Student: The target is a DUF3224 domain-containing protein: MSHQASGTFTVSITPVPPAEGAAADLHGRMTLSKTFHGGLTGTGEGEMLGSMGPNQSGAYVAMERVRGALDGHEGTFLLVHRGIMDRGAQDLSITVVPGSGTGALEGLVGVFHLTIADGEHRYVLDYTLPAE

The starting binder is a nanobody: QVQLVETGGGLVQAGGSLRLSCAASGNEFNNYDTGWFRQAPGKQRELVAAINIFGYPEYADSVKGRFTISRDNTKGSVYLQMNSLKPEDTAVYYCAAIHFQSNFDDYDYWGRGTQVTVSS

Structure prediction before any mutation:
């Protein structure tokens, strides 16, 4: 049975120096830190790689670990982000990494939907758990 | 929330240089792609230069090679170095910001603008 959890989060993003020997012109690096409110509570910590090409086009990827509770189910899970920008239009995909759930979140599968308006980050996580 | 304040505008002779600064107040400046726009009397506002959260710049064709955008995430500031200025660069220059996960079709935050006047 599928479920939805919704709420808001805050996020802080910090630049990271390139790794030793890395090609500095390939991508930039950032860390991210989130606090979730609503159906999902807890924190997220992760890293981002990104670039931009000409004509307002580019991409970023991120890996993020969430620690907390999803509708009262305590545990951790990973989110994988893929954002593609094509001439100013963003196509963003954020999904639960299969097999990443721990504790009461073991077997979690889901898709994380983000809406940004007036600087507010709103989410809806569509998910399933095995015992449901 | 971000507030943006531009400084560094003024009067300069053709061939001269100016450096515009945009100070962001509030927090989480690192979440925002930023850019400079300009609007001359009787013309539509146009993008001059943009720089994303990773530091990659993009320029309008009319300013490539003459203008340089940069950002300082520690100070929360965006800069536009304008060299080899021409009378057609005369405009009000606006600093603008948009969350990096938003579409680029409408920047969310705008400064009040600073006048740049290039005399022949």

Where do they meet?

Tutor: Mostly on the target's strands, around Ile13, Met30, Met48, Met52, Met85 and Leu114, with loop residues Asn55, Gln56 and Gly88 joining in. All three binder loops, CDR1, CDR2 and CDR3, take part. Numbering is sequential along each chain, not an antibody scheme. Structures and binding changes alike are computed predictions, not observations.

Student: Is predicted binding impaired by changing the binder's histidine 99 to aspartate?

Tutor: Not at all; it's enhanced, and the edit stays. Both versions of this CDR3 residue touch target Ile116 and hydrogen-bond to His121. A carboxylate may be the better partner for that histidine, outweighing a few contacts lost elsewhere.

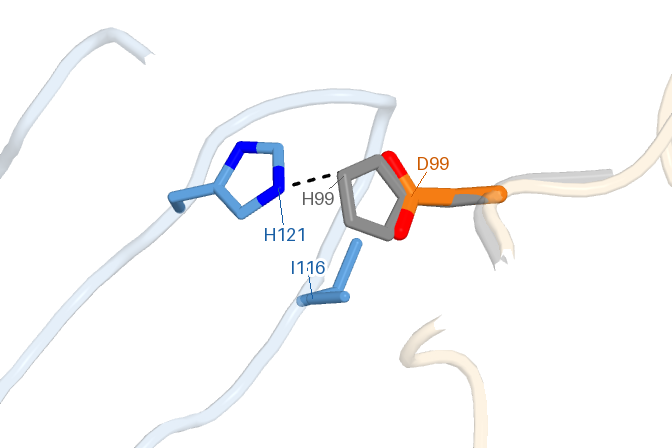
Histidine 99 to aspartate beside target Ile116 and His121, with the old side chain gray, the new orange and target residues blue. Dashes in these pictures mark polar contacts in a single prediction; the text goes by what most predictions agree on, which may be fewer bonds.

Student: Is modelled binding preserved, improved or reduced following asparagine 31 to phenylalanine and tyrosine 109 to serine?

Tutor: Reduced, so neither is kept. In CDR1, Phe31 lies against target Val11, Ile13 and His121 but gives up asparagine's hydrogen bond to the Val11 backbone. CDR3 position 109 loses only marginal contact. The missing bond is a plausible cause, though the edits aren't separated.

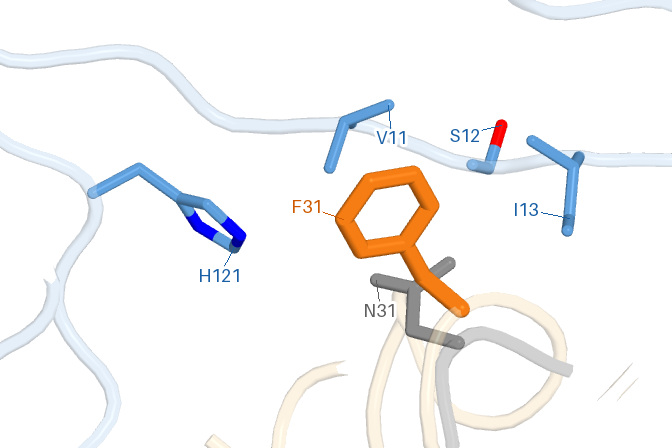
Asparagine 31 to phenylalanine, with target Val11, Ser12, Ile13 and His121.

Student: Does the variant with phenylalanine 54 to tryptophan and glutamine 101 to leucine outperform the best design so far?

Tutor: Yes, it's predicted to, and both carry forward. In CDR2, the larger ring keeps target Gly28, Arg29, Met30, Leu49 and Gly50 and adds Met48 and Met52. In CDR3, Leu101 trades a hydrogen bond to target Tyr60 for contact with Phe9 and Ile116, still touching Leu114. Either edit could help by covering more nonpolar surface.

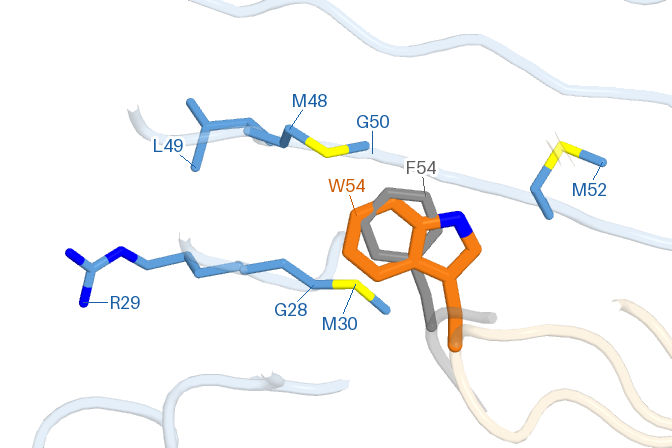
Phenylalanine 54 to tryptophan, with target Gly28, Met30, Met48, Gly50 and Met52.

Student: Do glutamate 58 to leucine and serine 102 to isoleucine impair expected binding?

Tutor: Yes, and both are dropped. CDR2's Glu58 rests on target Pro54 and hydrogen-bonds to the Asn55 backbone, which leucine's side chain cannot do. In CDR3, Ile102 makes firmer contact with target Ile116, apparently without compensating.

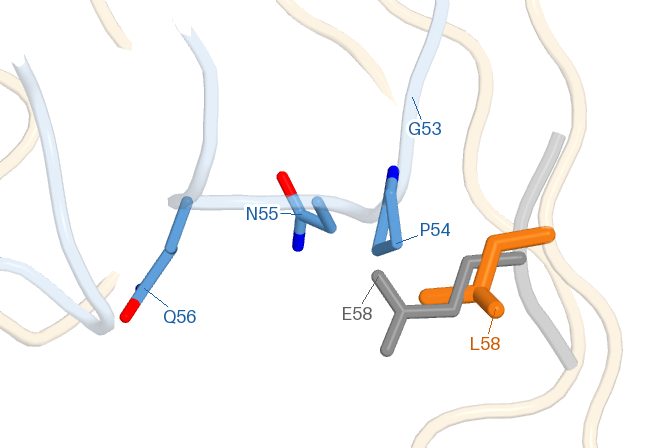
Glutamate 58 to leucine, with target Gly53, Pro54, Asn55 and Gln56.

Student: Is binding preserved, improved or reduced after leucine 101 to arginine and serine 102 to threonine?

Tutor: Greatly reduced in the prediction, so neither stays. The variant cannot be placed reliably, leaving no new contacts to interpret. Binder Leu101 sits among target Phe9, Leu114 and Ile116, probably a poor home for a charge.

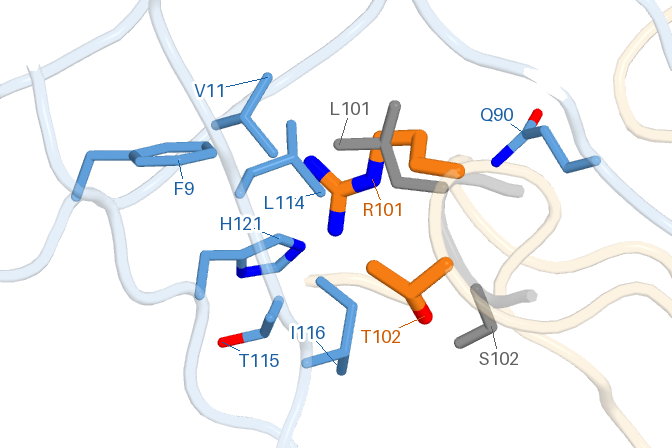
Leucine 101 to arginine and serine 102 to threonine, overlaid on the earlier design's pose near target Phe9, Gln90, Leu114 and Ile116.

Student: Does asparagine 52 to serine with phenylalanine 104 to leucine beat the best design so far?

Tutor: Yes, predicted binding improves, and both are adopted. CDR2's Ser52 settles against target Met52, which asparagine only grazes. CDR3's Leu104 keeps target Met85, adds Gln56 and Gly88, and forms a backbone-to-backbone hydrogen bond with Gly88. The smaller side chains may let the loops seat more closely.

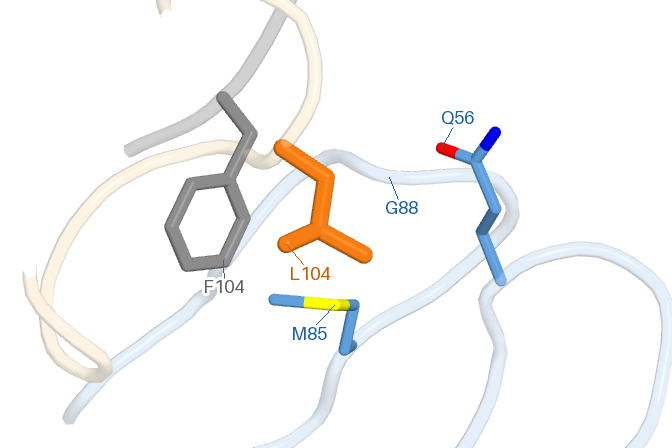
Phenylalanine 104 to leucine, with target Gln56, Met85 and Gly88.

Student: Is computed binding impaired by tyrosine 56 to isoleucine and phenylalanine 100 to alanine?

Tutor: Yes, severely; both are discarded. CDR3's Phe100 lies on target Ile13 and Met48, its backbone hydrogen-bonding to Gln90, whereas alanine holds no lasting contact. In CDR2, Ile56 loses target Pro54. Removing the Phe100 ring probably leaves a costly gap.

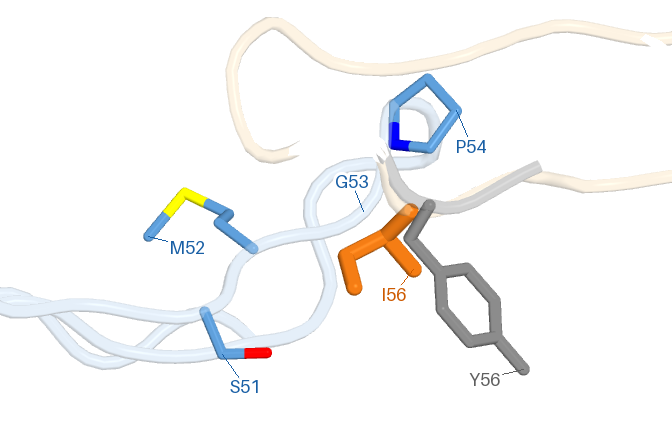
Tyrosine 56 to isoleucine, with target Ser51, Met52, Gly53 and Pro54.

Student: Do serine 52 to aspartate and phenylalanine 100 to methionine preserve, improve or reduce predicted binding?

Tutor: They reduce it sharply and aren't kept. Binder Asp52 still touches target Met52, and binder Met100 still reaches target Ile13 and Met48. However, the hydrogen bonds from binder positions 100 and 103 to target Gln90 disappear. A charge against nonpolar surface, a flexible chain replacing a ring, or both could be responsible.

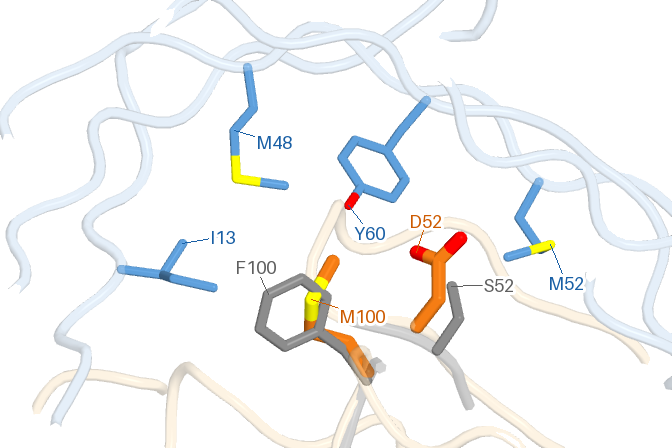
Phenylalanine 100 to methionine and serine 52 to aspartate, with target Ile13, Met48, Met52 and Tyr60.

Student: Does phenylalanine 100 to tyrosine with leucine 104 to phenylalanine outperform the best design so far?

Tutor: No, it's predicted to underperform and is set aside. Binder Tyr100 keeps the same contacts, while Phe104 loses target Met85. That loss may matter, or tyrosine's hydroxyl may suit its nonpolar neighbours poorly.

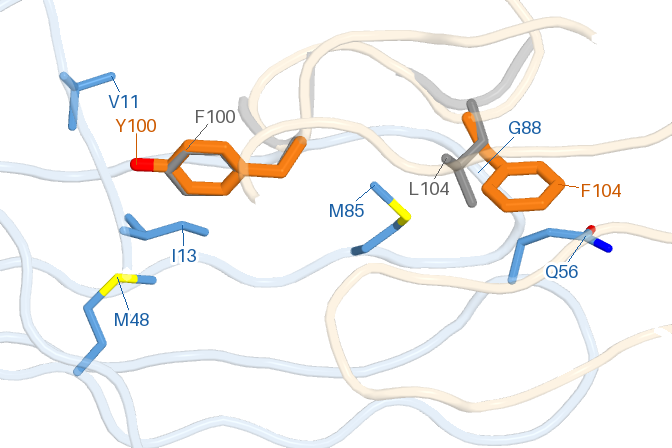
Leucine 104 to phenylalanine and phenylalanine 100 to tyrosine, with target Ile13, Met48, Gln56, Met85 and Gly88.

Student: Is modelled binding impaired by serine 102 to threonine and leucine 104 to valine?

Tutor: Yes, so both go. Binder position 102 remains peripheral. Valine seems too short to replace leucine: it loses target Gln56, Met85 and the backbone bond with Gly88, which it now just brushes.

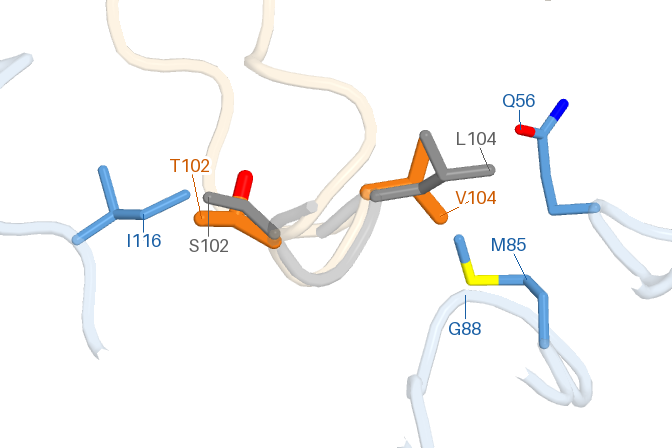
Leucine 104 to valine and serine 102 to threonine, with target Gln56, Met85, Gly88 and Ile116.

Student: Is binding preserved, improved or reduced following tyrosine 56 to threonine and glutamate 58 to arginine?

Tutor: Roughly preserved in the prediction, so the best design so far stands. Binder Arg58 touches target Gln56 but lacks glutamate's bonds to the Asn55 and Gln56 backbone. New hydrogen bonds may compensate, from binder Thr56 to the target's Met52 backbone and from the binder's Leu101 backbone to target Gln90.

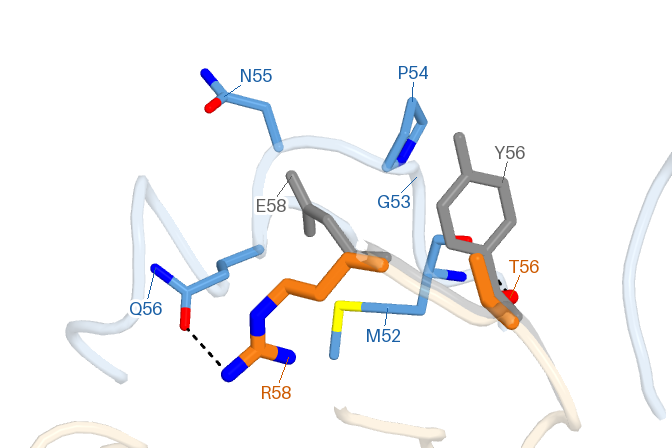
Tyrosine 56 to threonine and glutamate 58 to arginine, with target Met52 through Gln56.

Student: Does glutamate 58 to serine with phenylalanine 100 to asparagine surpass the best design so far?

Tutor: No, its computed binding is far weaker, and it's dropped. Binder Ser58 loses the bonds to target Asn55 and Gln56, while binder Asn100 merely skims target Ile13 and Met85. These small polar groups seem to supply neither glutamate's reach nor phenylalanine's nonpolar bulk.

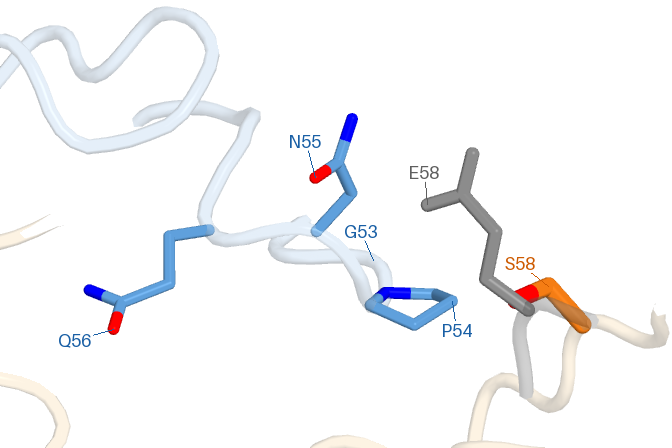
Glutamate 58 to serine, with target Gly53 through Gln56.

Student: Is predicted binding impaired by glutamate 28 to tyrosine and tyrosine 56 to glutamate?

Tutor: No, it's about the same, though neither is adopted. CDR1's Tyr28 exchanges a hydrogen bond to target Ser12 for added contact with Val11. Binder Glu56 keeps target Met52 but loses Gly53 and Pro54. Again, the binder's ring at 56 looks replaceable.

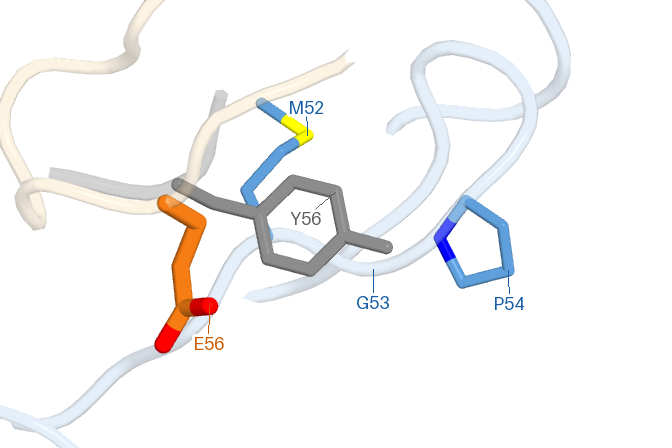
Tyrosine 56 to glutamate, with target Met52, Gly53 and Pro54.

Student: Is expected binding preserved, improved or reduced with phenylalanine 100 to tyrosine and leucine 101 to arginine?

Tutor: Much reduced, so neither stays. Both residues gain target Tyr60, and binder Arg101 even hydrogen-bonds to target His121. But its positive charge sits near target Lys34 and against nonpolar Leu114 and Ile116. Repulsion and charge burial may outweigh the extra contacts; CDR1 also loses hydrogen bonds.

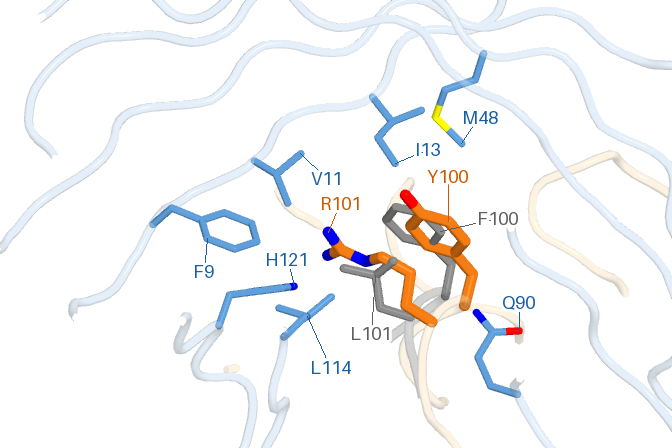
Leucine 101 to arginine and phenylalanine 100 to tyrosine, with target Phe9, Ile13, Met48, Leu114 and His121.

Student: Does aspartate 33 to tyrosine with tyrosine 109 to threonine outperform the best design so far?

Tutor: Yes, it's predicted to, and both are kept. CDR1's Asp33 has no stable partner on the target, whereas tyrosine reaches target Met52 and Met85. Binder Thr109 loses only a glancing touch on target Gly119. An aromatic ring against methionines is the likelier benefit, though neither edit appears alone.

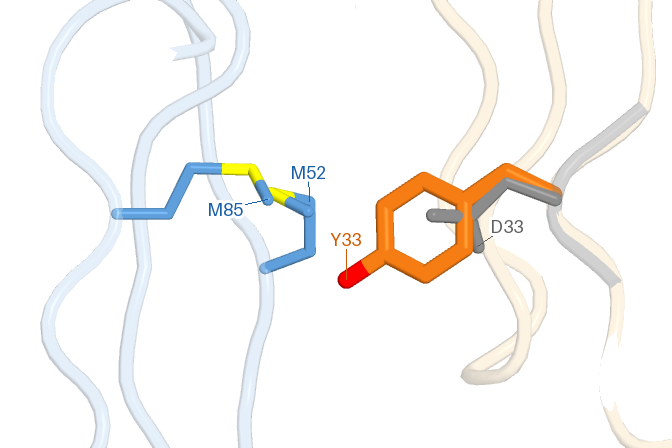
Aspartate 33 to tyrosine, with target Met52 and Met85.

Student: Do serine 52 to glycine and leucine 104 to asparagine impair modelled binding?

Tutor: Yes, heavily, and both are rejected. No dependable bound structure emerges to explain it. Glycine may loosen CDR2, and asparagine would put a polar group where binder Leu104 meets target Met85.

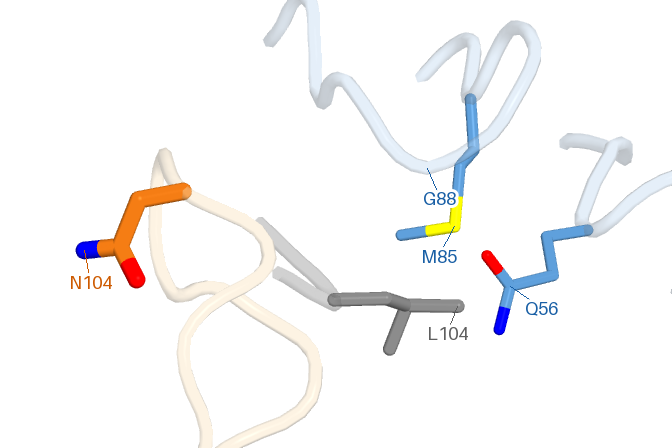
Leucine 104 to asparagine, overlaid on the earlier design's pose near target Gln56, Met85 and Gly88.

Student: Is predicted binding preserved, improved or reduced following tryptophan 54 to threonine?

Tutor: Drastically reduced, so tryptophan stays. This lone edit shows that the position matters, although the variant's placement is uncertain. Binder Trp54 spans target Gly28 to Met30 and Met48 to Ser51. The glycines there probably leave room for a broad ring that threonine cannot fill.

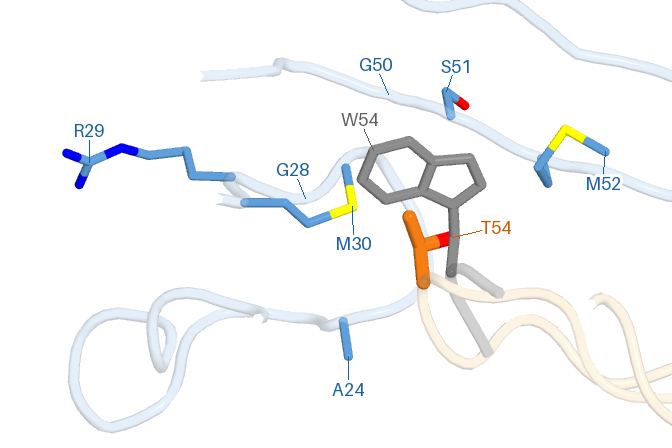
Tryptophan 54 to threonine, with target Gly28, Arg29, Met30, Gly50 and Ser51.

Student: Does tyrosine 56 to arginine with glutamate 58 to serine beat the best design so far?

Tutor: No, it's expected to bind less well and isn't kept. Binder Arg56 gains a hydrogen bond to the target's Met52 backbone but loses Pro54, and binder Ser58 forfeits the bonds to target Asn55 and Gln56. Here the exchange apparently falls short.

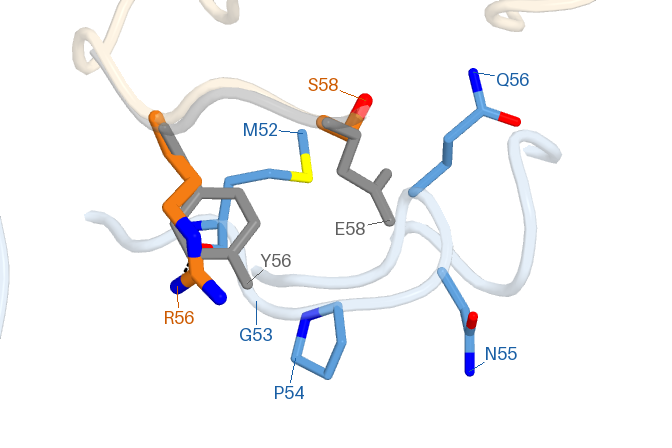
Tyrosine 56 to arginine and glutamate 58 to serine, with target Met52 through Gln56.

Student: Which design is best overall?

Tutor: The one combining aspartate 33 to tyrosine, asparagine 52 to serine, phenylalanine 54 to tryptophan, histidine 99 to aspartate, glutamine 101 to leucine, phenylalanine 104 to leucine and tyrosine 109 to threonine. It is predicted to bind far better than the start, with a confidently modelled interface.

Its sequence is: QVQLVETGGGLVQAGGSLRLSCAASGNEFNNYYTGWFRQAPGKQRELVAAISIWGYPEYADSVKGRFTISRDNTKGSVYLQMNSLKPEDTAVYYCAAIDFLSNLDDYDTWGRGTQVTVSS

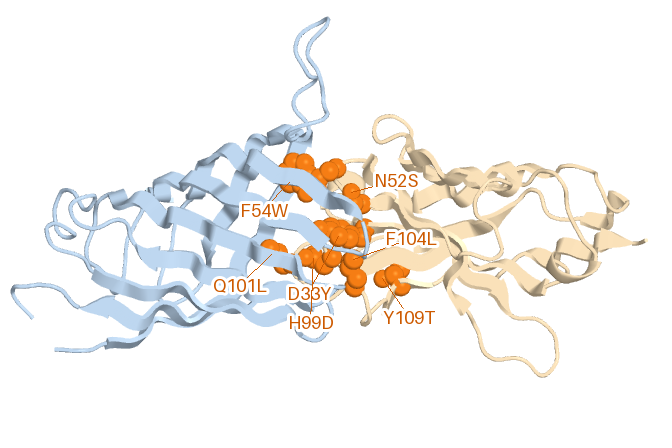
The whole final complex, target pale blue and binder pale orange, with side chains that differ from the start as orange spheres.

Student: What does this target want from a binder?

Tutor: The predictions favor well-fitted nonpolar side chains on its strands. Binder Trp54 covers the patch around target Met30 and Gly50, and binder Phe100 covers target Ile13 and Met48. Leucines at binder 101 and 104 meet target Leu114 and Met85 respectively, while binder Tyr33 and the small Ser52 share target Met52.

They also favor polar partners around that core: binder Asn31 and Glu58 for the target's backbone, and binder Asp99 for target His121. Binder position 56 seems more permissive.

They disfavor shrinking binder 54 or 100, arginine at 101, valine or asparagine at 104, and giving up backbone hydrogen bonds without enough in return. Only positions 54 and 99 are edited alone, so the other preferences are inferred from pairs.